# Editing a helical minibinder against a Pasteurellaceae putative zinc-finger domain-containing protein

This site asks one small protein to match two kinds of surface: a hydrophobic stretch of leucine, methionine and phenylalanine, and a polar helix where positive and negative charges sit close together. The target is a putative zinc-finger domain-containing protein from Pasteurellaceae, and the binder has 72 residues in three helices. Every structure and effect described here is predicted, and none comes from a binding measurement.

Target sequence: MHCRQATRIISDSHERPLTLQEKVGLRLHLVTCPHCRNFKQNCGKLSQLMKEFAKNSKNKKAEVLSFRTNIASSIPLLKK

Starting binder: SEEEEEKIIEKIAKILEKVIEIAFKFNDEEETVEISVKVLYSLLEKYNPSEKQAKKVKKAFRKAMQKAFNSH

Structure prediction before any mutation:
């Protein structure tokens, strides 16, 4: 498993459960790669901060706009 | 409470810069955006902060992404 694949799989884990092969491969990779460990750790810190941030505003369920197409228009360097 | 929110958003901005930087180390521009958006917006959906809070986070993300792309 390469670092490109590892960072992709870590991001995917936020949206879907990982397969057993992905879980094992990622776990082995994280043992040997400090950069990918740092990535996963920072994603975890981001999650904790987001949870704390949302607590301060009281848990309101806001309607979520389709954000994927909107974010593409918000980043001028990205086109697809 | 507003002071606490500002401290939290500053921390979020720093972490976003780090996440984007590491993603960009191993991926091209398009993949880095996809990875970073997936992480951030899954968390926005999961914790569902207020619209005002979400706008602040999206602004911080846009700035961090622009900074990373300007540095490459």
């Amino acid at each position: 498993m390469h670092c490109r694949q590892a960072t992709r799989i870590i991001s995917d884990s936020h949206e879907r459960p990982l397969t057993l092969q992905e879980k094992v491969g990622l776990r082995l990779h994280l043992v040997t790669c400090p950069h990918c460990r740092n990535f996963k750790q920072n994603c975890g810190k981001l999650s904790q901060l987001m949870k704390e941030f949302a607590k301060n505003s009281k848990n309101k369920k806001a309607e979520v706009l389709s954000f994927r197409t909107n974010i593409a228009s918000s980043i001028p360097l990205l086109k697809k | 409470s507003e002071e606490e929110e500002e401290k939290i958003i500053e921390k979020i901005a720093k972490i976003l810069e780090k996440v984007i930087e590491i993603a960009f180390k191993f991926n091209d521009e398009e993949e880095t955006v996809e990875i970073s958006v997936k992480v951030l917006y899954s968390l926005l959906e999961k914790y569902n902060p207020s619209e005002k809070q979400a706008k602040k986070v999206k602004k911080a993300f846009r700035k961090a992404m622009q900074k990373a792309f300007n540095s490459h």

At the start, binder helix 1 runs along target F39, L46, L49 and F53. Helix 2 crosses target R8, D12 and E15 before reaching target M50, and helix 3 meets target F53 and I71. Each candidate is compared with its parent, the best design so far. Residues belong to the binder unless marked as the target's.

## N to Y at position 27, K to F at position 38

In the first loop, N27 hydrogen-bonds to target T7. On helix 2, K38 forms a salt bridge with target D12 and lies against target S11 and E15, near the like charge of target R8.

The candidate ranks far lower. Y27 keeps the hydrogen bond and adds one to the backbone of target R4, but F38 touches only target S11, and E34 loses its bridge to target R8. The lost charge pairs probably outweigh the gain in the loop.

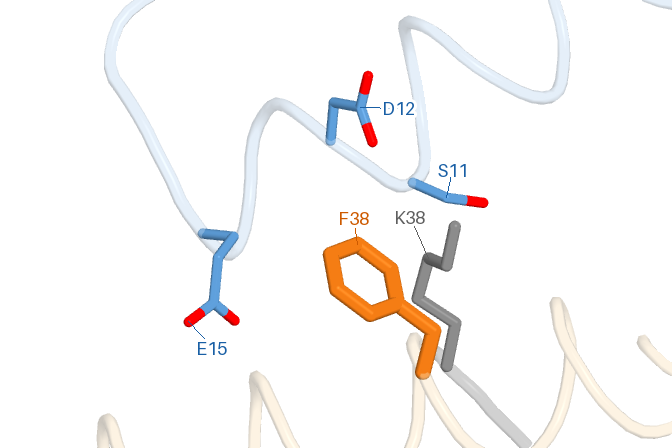
K to F at position 38 near target S11, D12 and E15, with the old side chain gray, the new one orange and target residues blue. Only one of the repeated predictions is pictured each time, with dashes for its possible hydrogen bonds; the description keeps to bonds found in a majority of the models.

## A to Q at position 23, P to S at position 49

A23 on helix 1 grazes target F39, while P49 in the second loop rests on target A54.

The pair is predicted to be strongly deleterious. Q23 now contacts target F39, S49 only brushes target A54 and A62, and N27 loses its hydrogen bond. Crowding at position 23 or a looser loop without proline could be responsible.

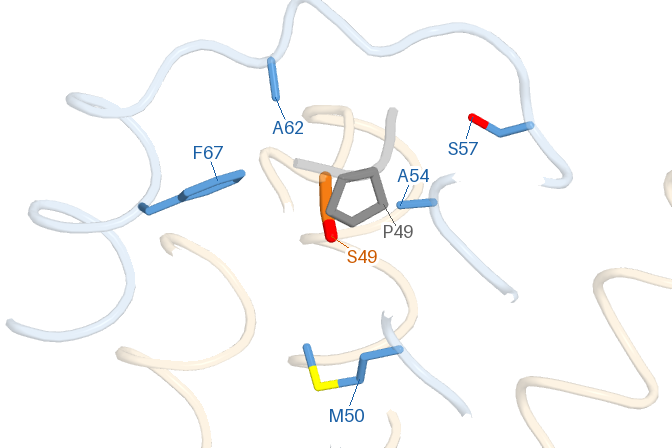
P to S at position 49, with target M50, A54, S57, A62 and F67.

## N to H at position 27, Y to F at position 41

Loop residue N27 bonds to target T7, and Y41 on helix 2 lies against target F67 and I71.

This candidate is a better predicted binder and becomes the parent. H27 keeps the bond, rests against target R4 and hydrogen-bonds to its backbone, while F41 contacts target R68 and I71. Backbone hydrogen bonds also appear from I35 to target S11 and from S50 to target S57. A compact polar ring may suit the loop, and removing a hydroxyl may ease burial at position 41, but neither edit is tested alone.

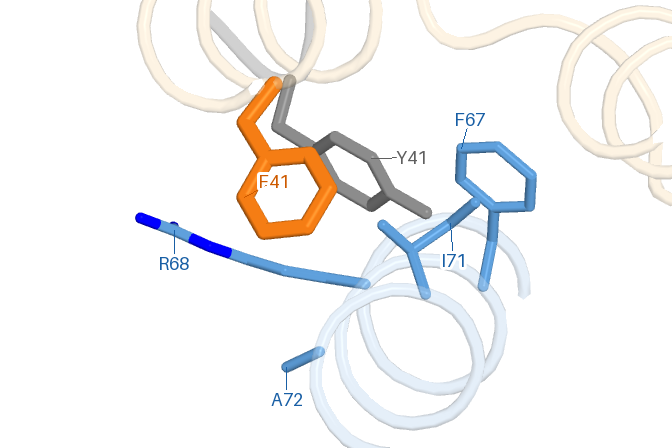
Y to F at position 41, beside target F67, R68, I71 and A72.

## I to S at position 22, N to D at position 48

I22 on helix 1 covers target N38 and F39. In the second loop, N48 touches target K60 and bonds through its backbone to target S57.

The edits are predicted to diminish binding. The binder shifts on the target, S22 retains only target F39, and D48 merely grazes target K58. Less hydrophobic cover and a detached loop are both plausible causes.

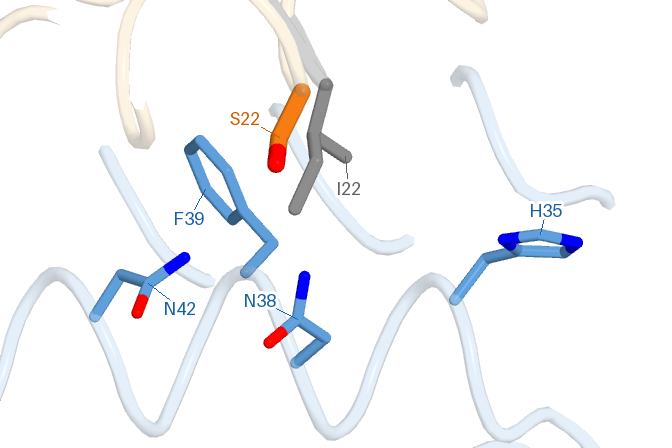
I to S at position 22, with target H35, N38, F39 and N42.

## H to W at position 27, S to T at position 50

H27 hydrogen-bonds to target R4 and T7, and the backbone of loop residue S50 bonds to target S57.

Predicted binding is much weaker. W27 still leans on target R4 but makes neither hydrogen bond, and T50 bonds to target N59 instead. E31 also loses its bridge to target R8. Tryptophan may be unable to place its polar group where histidine does.

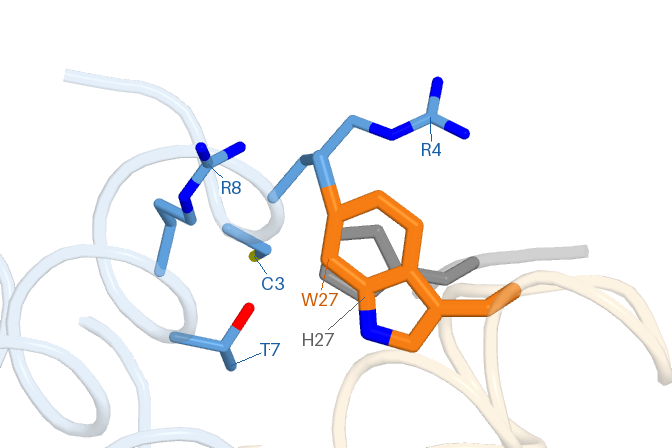
H to W at position 27, near target C3, R4, T7 and R8.

## A to V at position 54, K to Y at position 58

On helix 3, A54 just reaches target F67, and K58 lies along target F67 and I71.

The combination is predicted to be neutral, and the parent stays. V54 sits against target F67 and Y58 against target I71 and S74, while N48 and S50 lose their bonds to target S57. The new packing may roughly offset those losses.

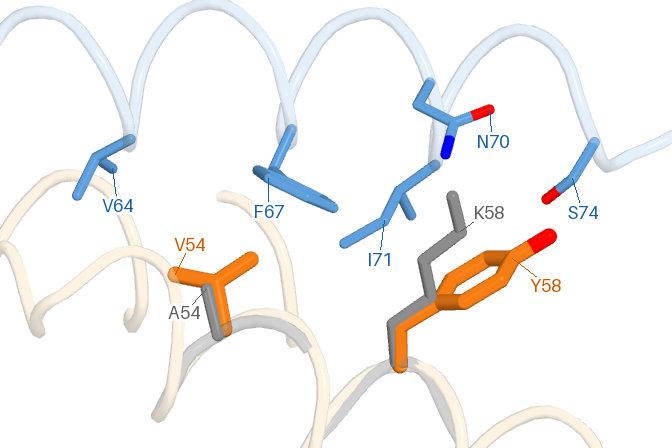
K to Y at position 58 and A to V at position 54, with target F67, I71 and S74.

## E to F at position 5, E to D at position 30

E5 on helix 1 touches target F53. E30 on helix 2 has no lasting partner in this parent.

The candidate ranks lower. F5 meets the same target ring, and D30 stays free. E45 gains a salt bridge to target K61, while N48 loses its bond to target S57. These contacts do not clearly explain the drop.

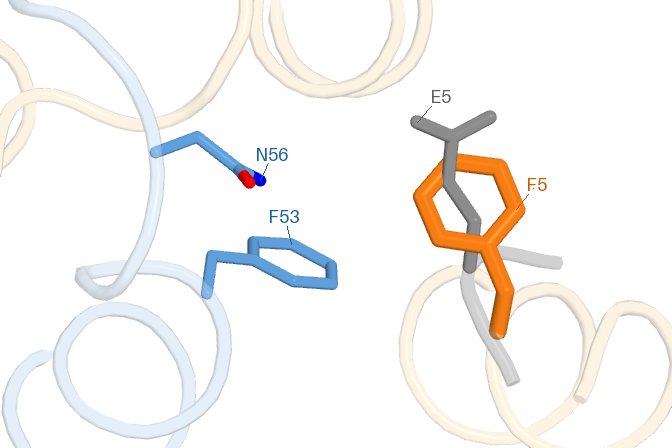
E to F at position 5, beside target F53 and N56.

## P to V at position 49, K to A at position 58

Loop residue P49 rests on target A54, and K58 on helix 3 spans target F67 and I71.

This is a far poorer predicted binder. It settles in a different position, with V49 on target V64, A58 out of contact and E5 near the like charge of target E63. Proline's rigidity, lysine's long reach or both may help hold the parent in place.

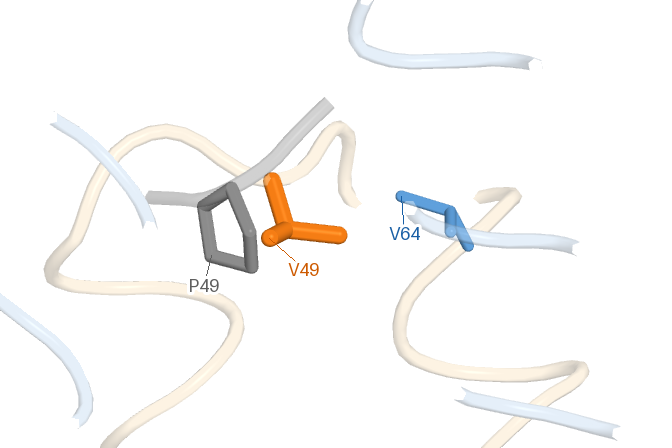
P to V at position 49 near target V64, with the old binder overlaid on the new pose.

## V to H at position 39, Q to M at position 53

V39 on helix 2 fits among target S11, H14 and C43. Q53 on helix 3 contacts target F53 and hydrogen-bonds to its backbone.

The edits are predicted to diminish binding sharply. H39 gains a hydrogen bond to target H14 but leaves target S11, and M53 keeps its packing without the bond. Histidine may be too bulky for valine's space, and methionine's side chain has no donor to offer.

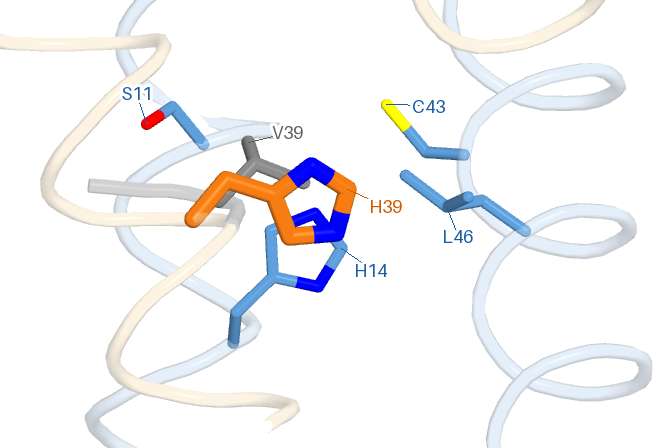
V to H at position 39, among target S11, H14, C43 and L46.

## I to W at position 8, L to Y at position 44

I8 on helix 1 touches target L49, E52 and F53, while L44 on helix 2 touches target M50 and F67.

The candidate ranks far lower. W8 trades target E52 for target M50, and Y44 adds target V64, but V57 loses target M50. The larger rings may crowd the packing around that methionine.

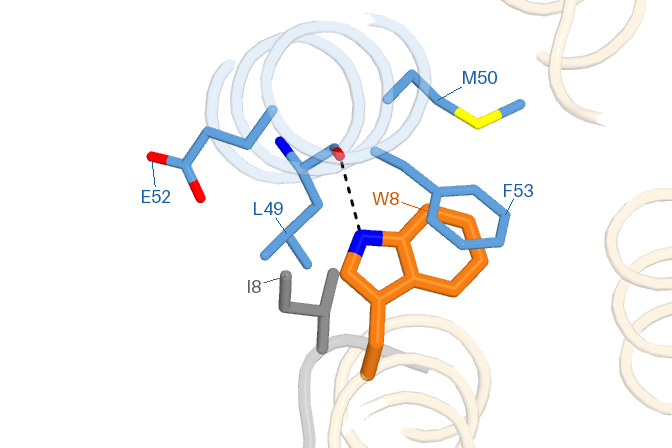
I to W at position 8, with target L49, M50, E52 and F53.

## E to V at position 31, S to T at position 50

E31 on helix 2 forms salt bridges with target R4 and R8. The S50 backbone bonds to target S57.

The pair is predicted to be deleterious. V31 scarcely reaches target R8, and T50 only skims target S57. Removing the acid from two arginines is a likely cost, though the loop edit may contribute.

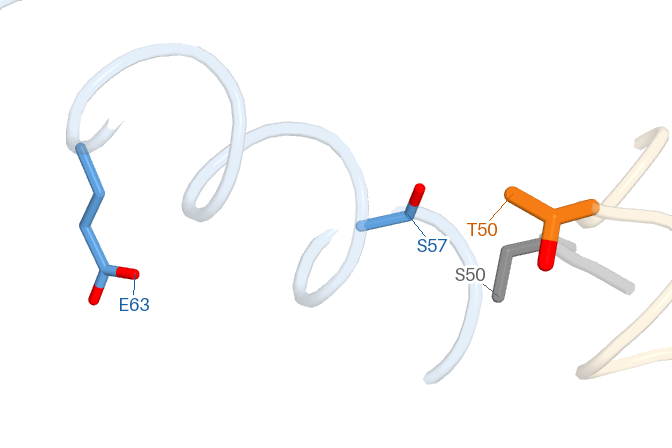
S to T at position 50, near target S57 and E63.

## A to L at position 23, K to R at position 38

A23 sits at the edge of target F39. K38 bridges to target D12 and contacts target S11 and E15.

The candidate is predicted to bind more weakly. L23 reaches target F39 and R38 bridges to both target acids, yet I35 loses target S11 and V39 loses target H14. Either larger side chain may nudge helix 2 out of its close fit.

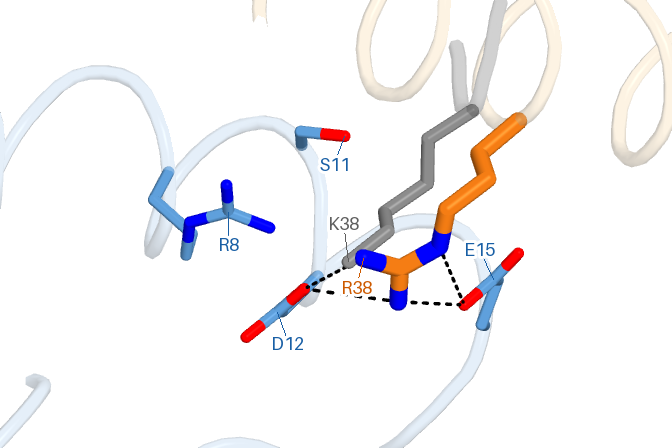
K to R at position 38, with target R8, S11, D12 and E15.

## H to Y at position 27, A to I at position 54

H27 bonds to target R4 and T7, and A54 on helix 3 lightly touches target F67.

The result is a poorer predicted binder. Y27 preserves both hydrogen bonds and I54 contacts target E63 and F67, but E31 and E34 both lose their bridges to target R8. The longer ring may disturb these neighbors, although its effect cannot be separated from that of I54.

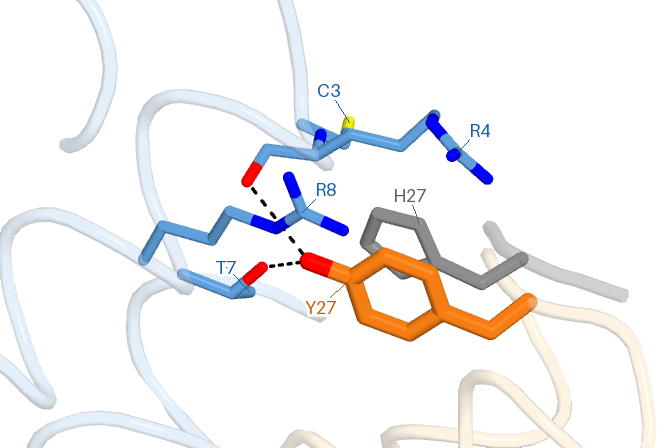
H to Y at position 27, beside target C3, R4, T7 and R8.

## E to K at position 4, V to I at position 19

On helix 1, E4 has no stable target contact, while V19 sits against target F39, N42 and C43.

The edits are predicted to boost binding, and both pass into the new parent. I19 keeps all of valine's partners and adds target L46, while K4 remains free. The extra carbon plausibly fills a hydrophobic gap. Lysine could also help indirectly by easing repulsion in the binder's glutamate-rich N terminus.

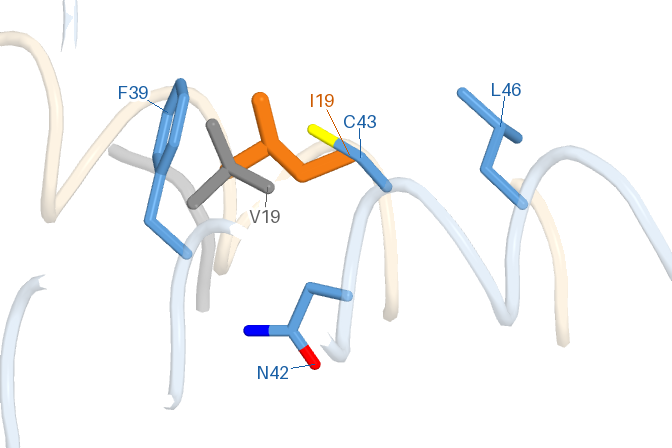
V to I at position 19, among target F39, N42, C43 and L46.

## K to F at position 38, Y to K at position 47

K38 pairs with target D12. Farther along helix 2, Y47 hydrogen-bonds to target S47 and lies against target S47, M50 and K51.

This candidate ranks far below its parent. F38 touches target S11, D12 and E15 without a salt bridge, and K47 loses target S47. Covering acids with an uncharged ring is probably costly, as may be the loss of tyrosine's hydrogen bond.

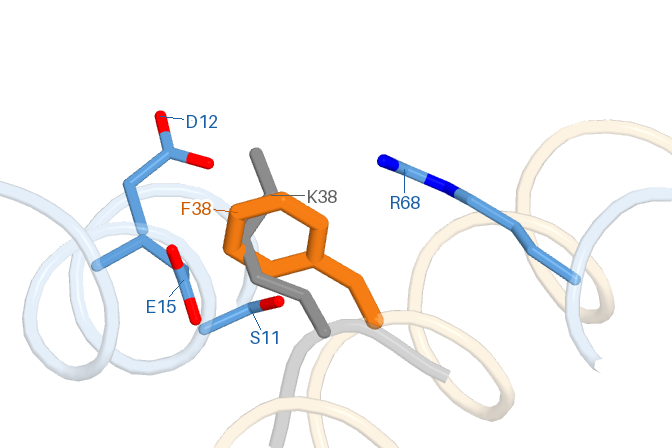
K to F at position 38, with target S11, D12, E15 and R68.

## A to L at position 23, Q to M at position 53

A23 grazes target F39, and Q53 bonds to the backbone of target F53.

Binding is predicted to weaken. L23 contacts target F39, and M53 touches target F53 without bonding. I35 and V39 lose target S11 and H14 respectively, as in the earlier L23 candidate, which hints that bulk here unsettles helix 2.

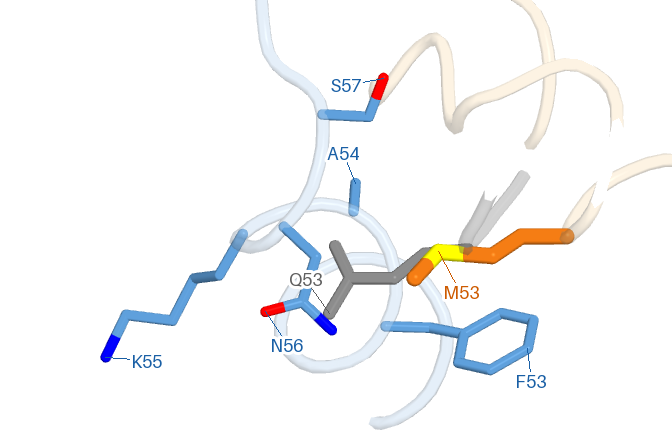
Q to M at position 53, alongside target F53 through S57.

## K to D at position 38, H to E at position 72

K38 offers a positive charge to target D12, close to target E15. The terminal H72 has no regular partner.

The pair is predicted to be strongly deleterious. D38 places a negative charge beside both target acids, and E72 stays out of contact. Repulsion in place of a salt bridge is the likeliest explanation.

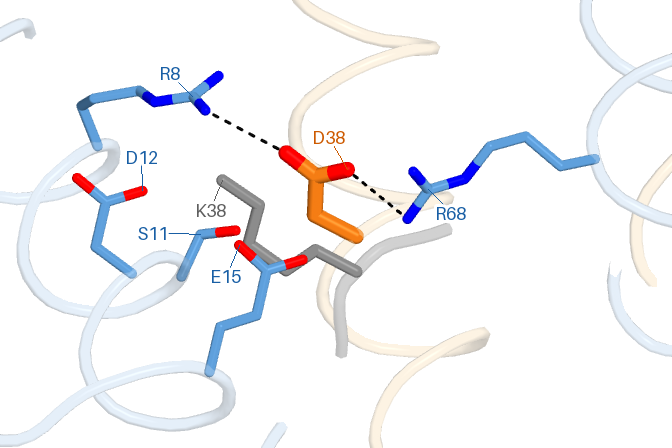
K to D at position 38, near target R8, S11, D12, E15 and R68.

## K to R at position 25, I to Y at position 35

K25 on helix 1 rests on target H35. I35 on helix 2 contacts target R8 and S11, with a backbone bond to the serine.

The candidate ranks lower. R25 adds a hydrogen bond to target H35 and Y35 keeps isoleucine's contacts, but E31 and E34 no longer bridge to target R8. The tyrosine ring may push that arginine aside.

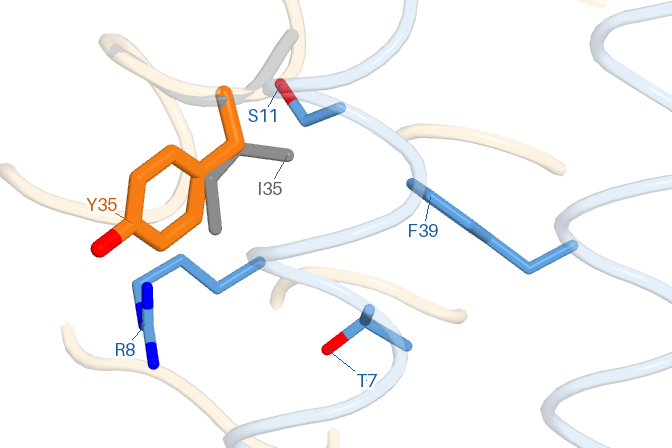
I to Y at position 35, with target T7, R8, S11 and F39.

## I to K at position 19, Q to K at position 53

I19 nestles among target F39, N42, C43 and L46, while Q53 bonds to the backbone of target F53.

The candidate is predicted to bind far more weakly. K19 loses target F39, whereas K53 retains both the bond and the packing. This suggests that the main cost is a charge in the largely hydrophobic space at position 19.

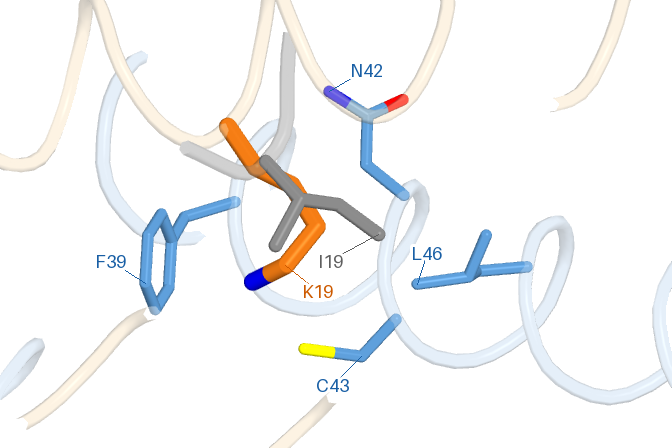
I to K at position 19, among target F39, N42, C43 and L46.

## The resulting design and what the target favors

The best design carries E to K at position 4, V to I at position 19, N to H at position 27 and Y to F at position 41. It ranks far higher than the start, and its interface is predicted with confidence.

Final binder: SEEKEEKIIEKIAKILEKIIEIAFKFHDEEETVEISVKVLFSLLEKYNPSEKQAKKVKKAFRKAMQKAFNSH

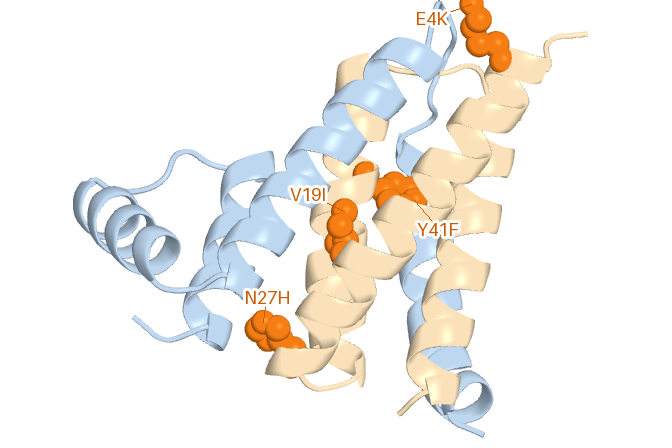
The final complex, with the target pale blue, the binder pale orange and side chains that differ from the start as orange spheres.

Because all edits come in pairs, preferences at single positions are inferences. Along target F39 to F53, the predictions favor aliphatic side chains at binder positions 8, 12, 15, 19 and 22, with isoleucine at 19 and a small alanine at 23. V39 and L44 continue this packing on helix 2, and F41 meets target V64 and F67 in the final model.

On the polar helix, the predictions favor matched charges: E31 and E34 for the target arginines, and lysine at 38 for target D12. Histidine at 27 supplies hydrogen bonds from a compact ring. Elsewhere, they favor keeping the hydrogen bonds of Y47 and Q53 and the loop of N48, P49 and S50.

The predictions argue against a charge at 19, an acid or aromatic ring at 38, and extra bulk at 23, 35 or 39. Several lower-ranked candidates gain a contact at the edited residue while losing others to target R8, S11 or H14, so the favored designs add packing while keeping that network intact.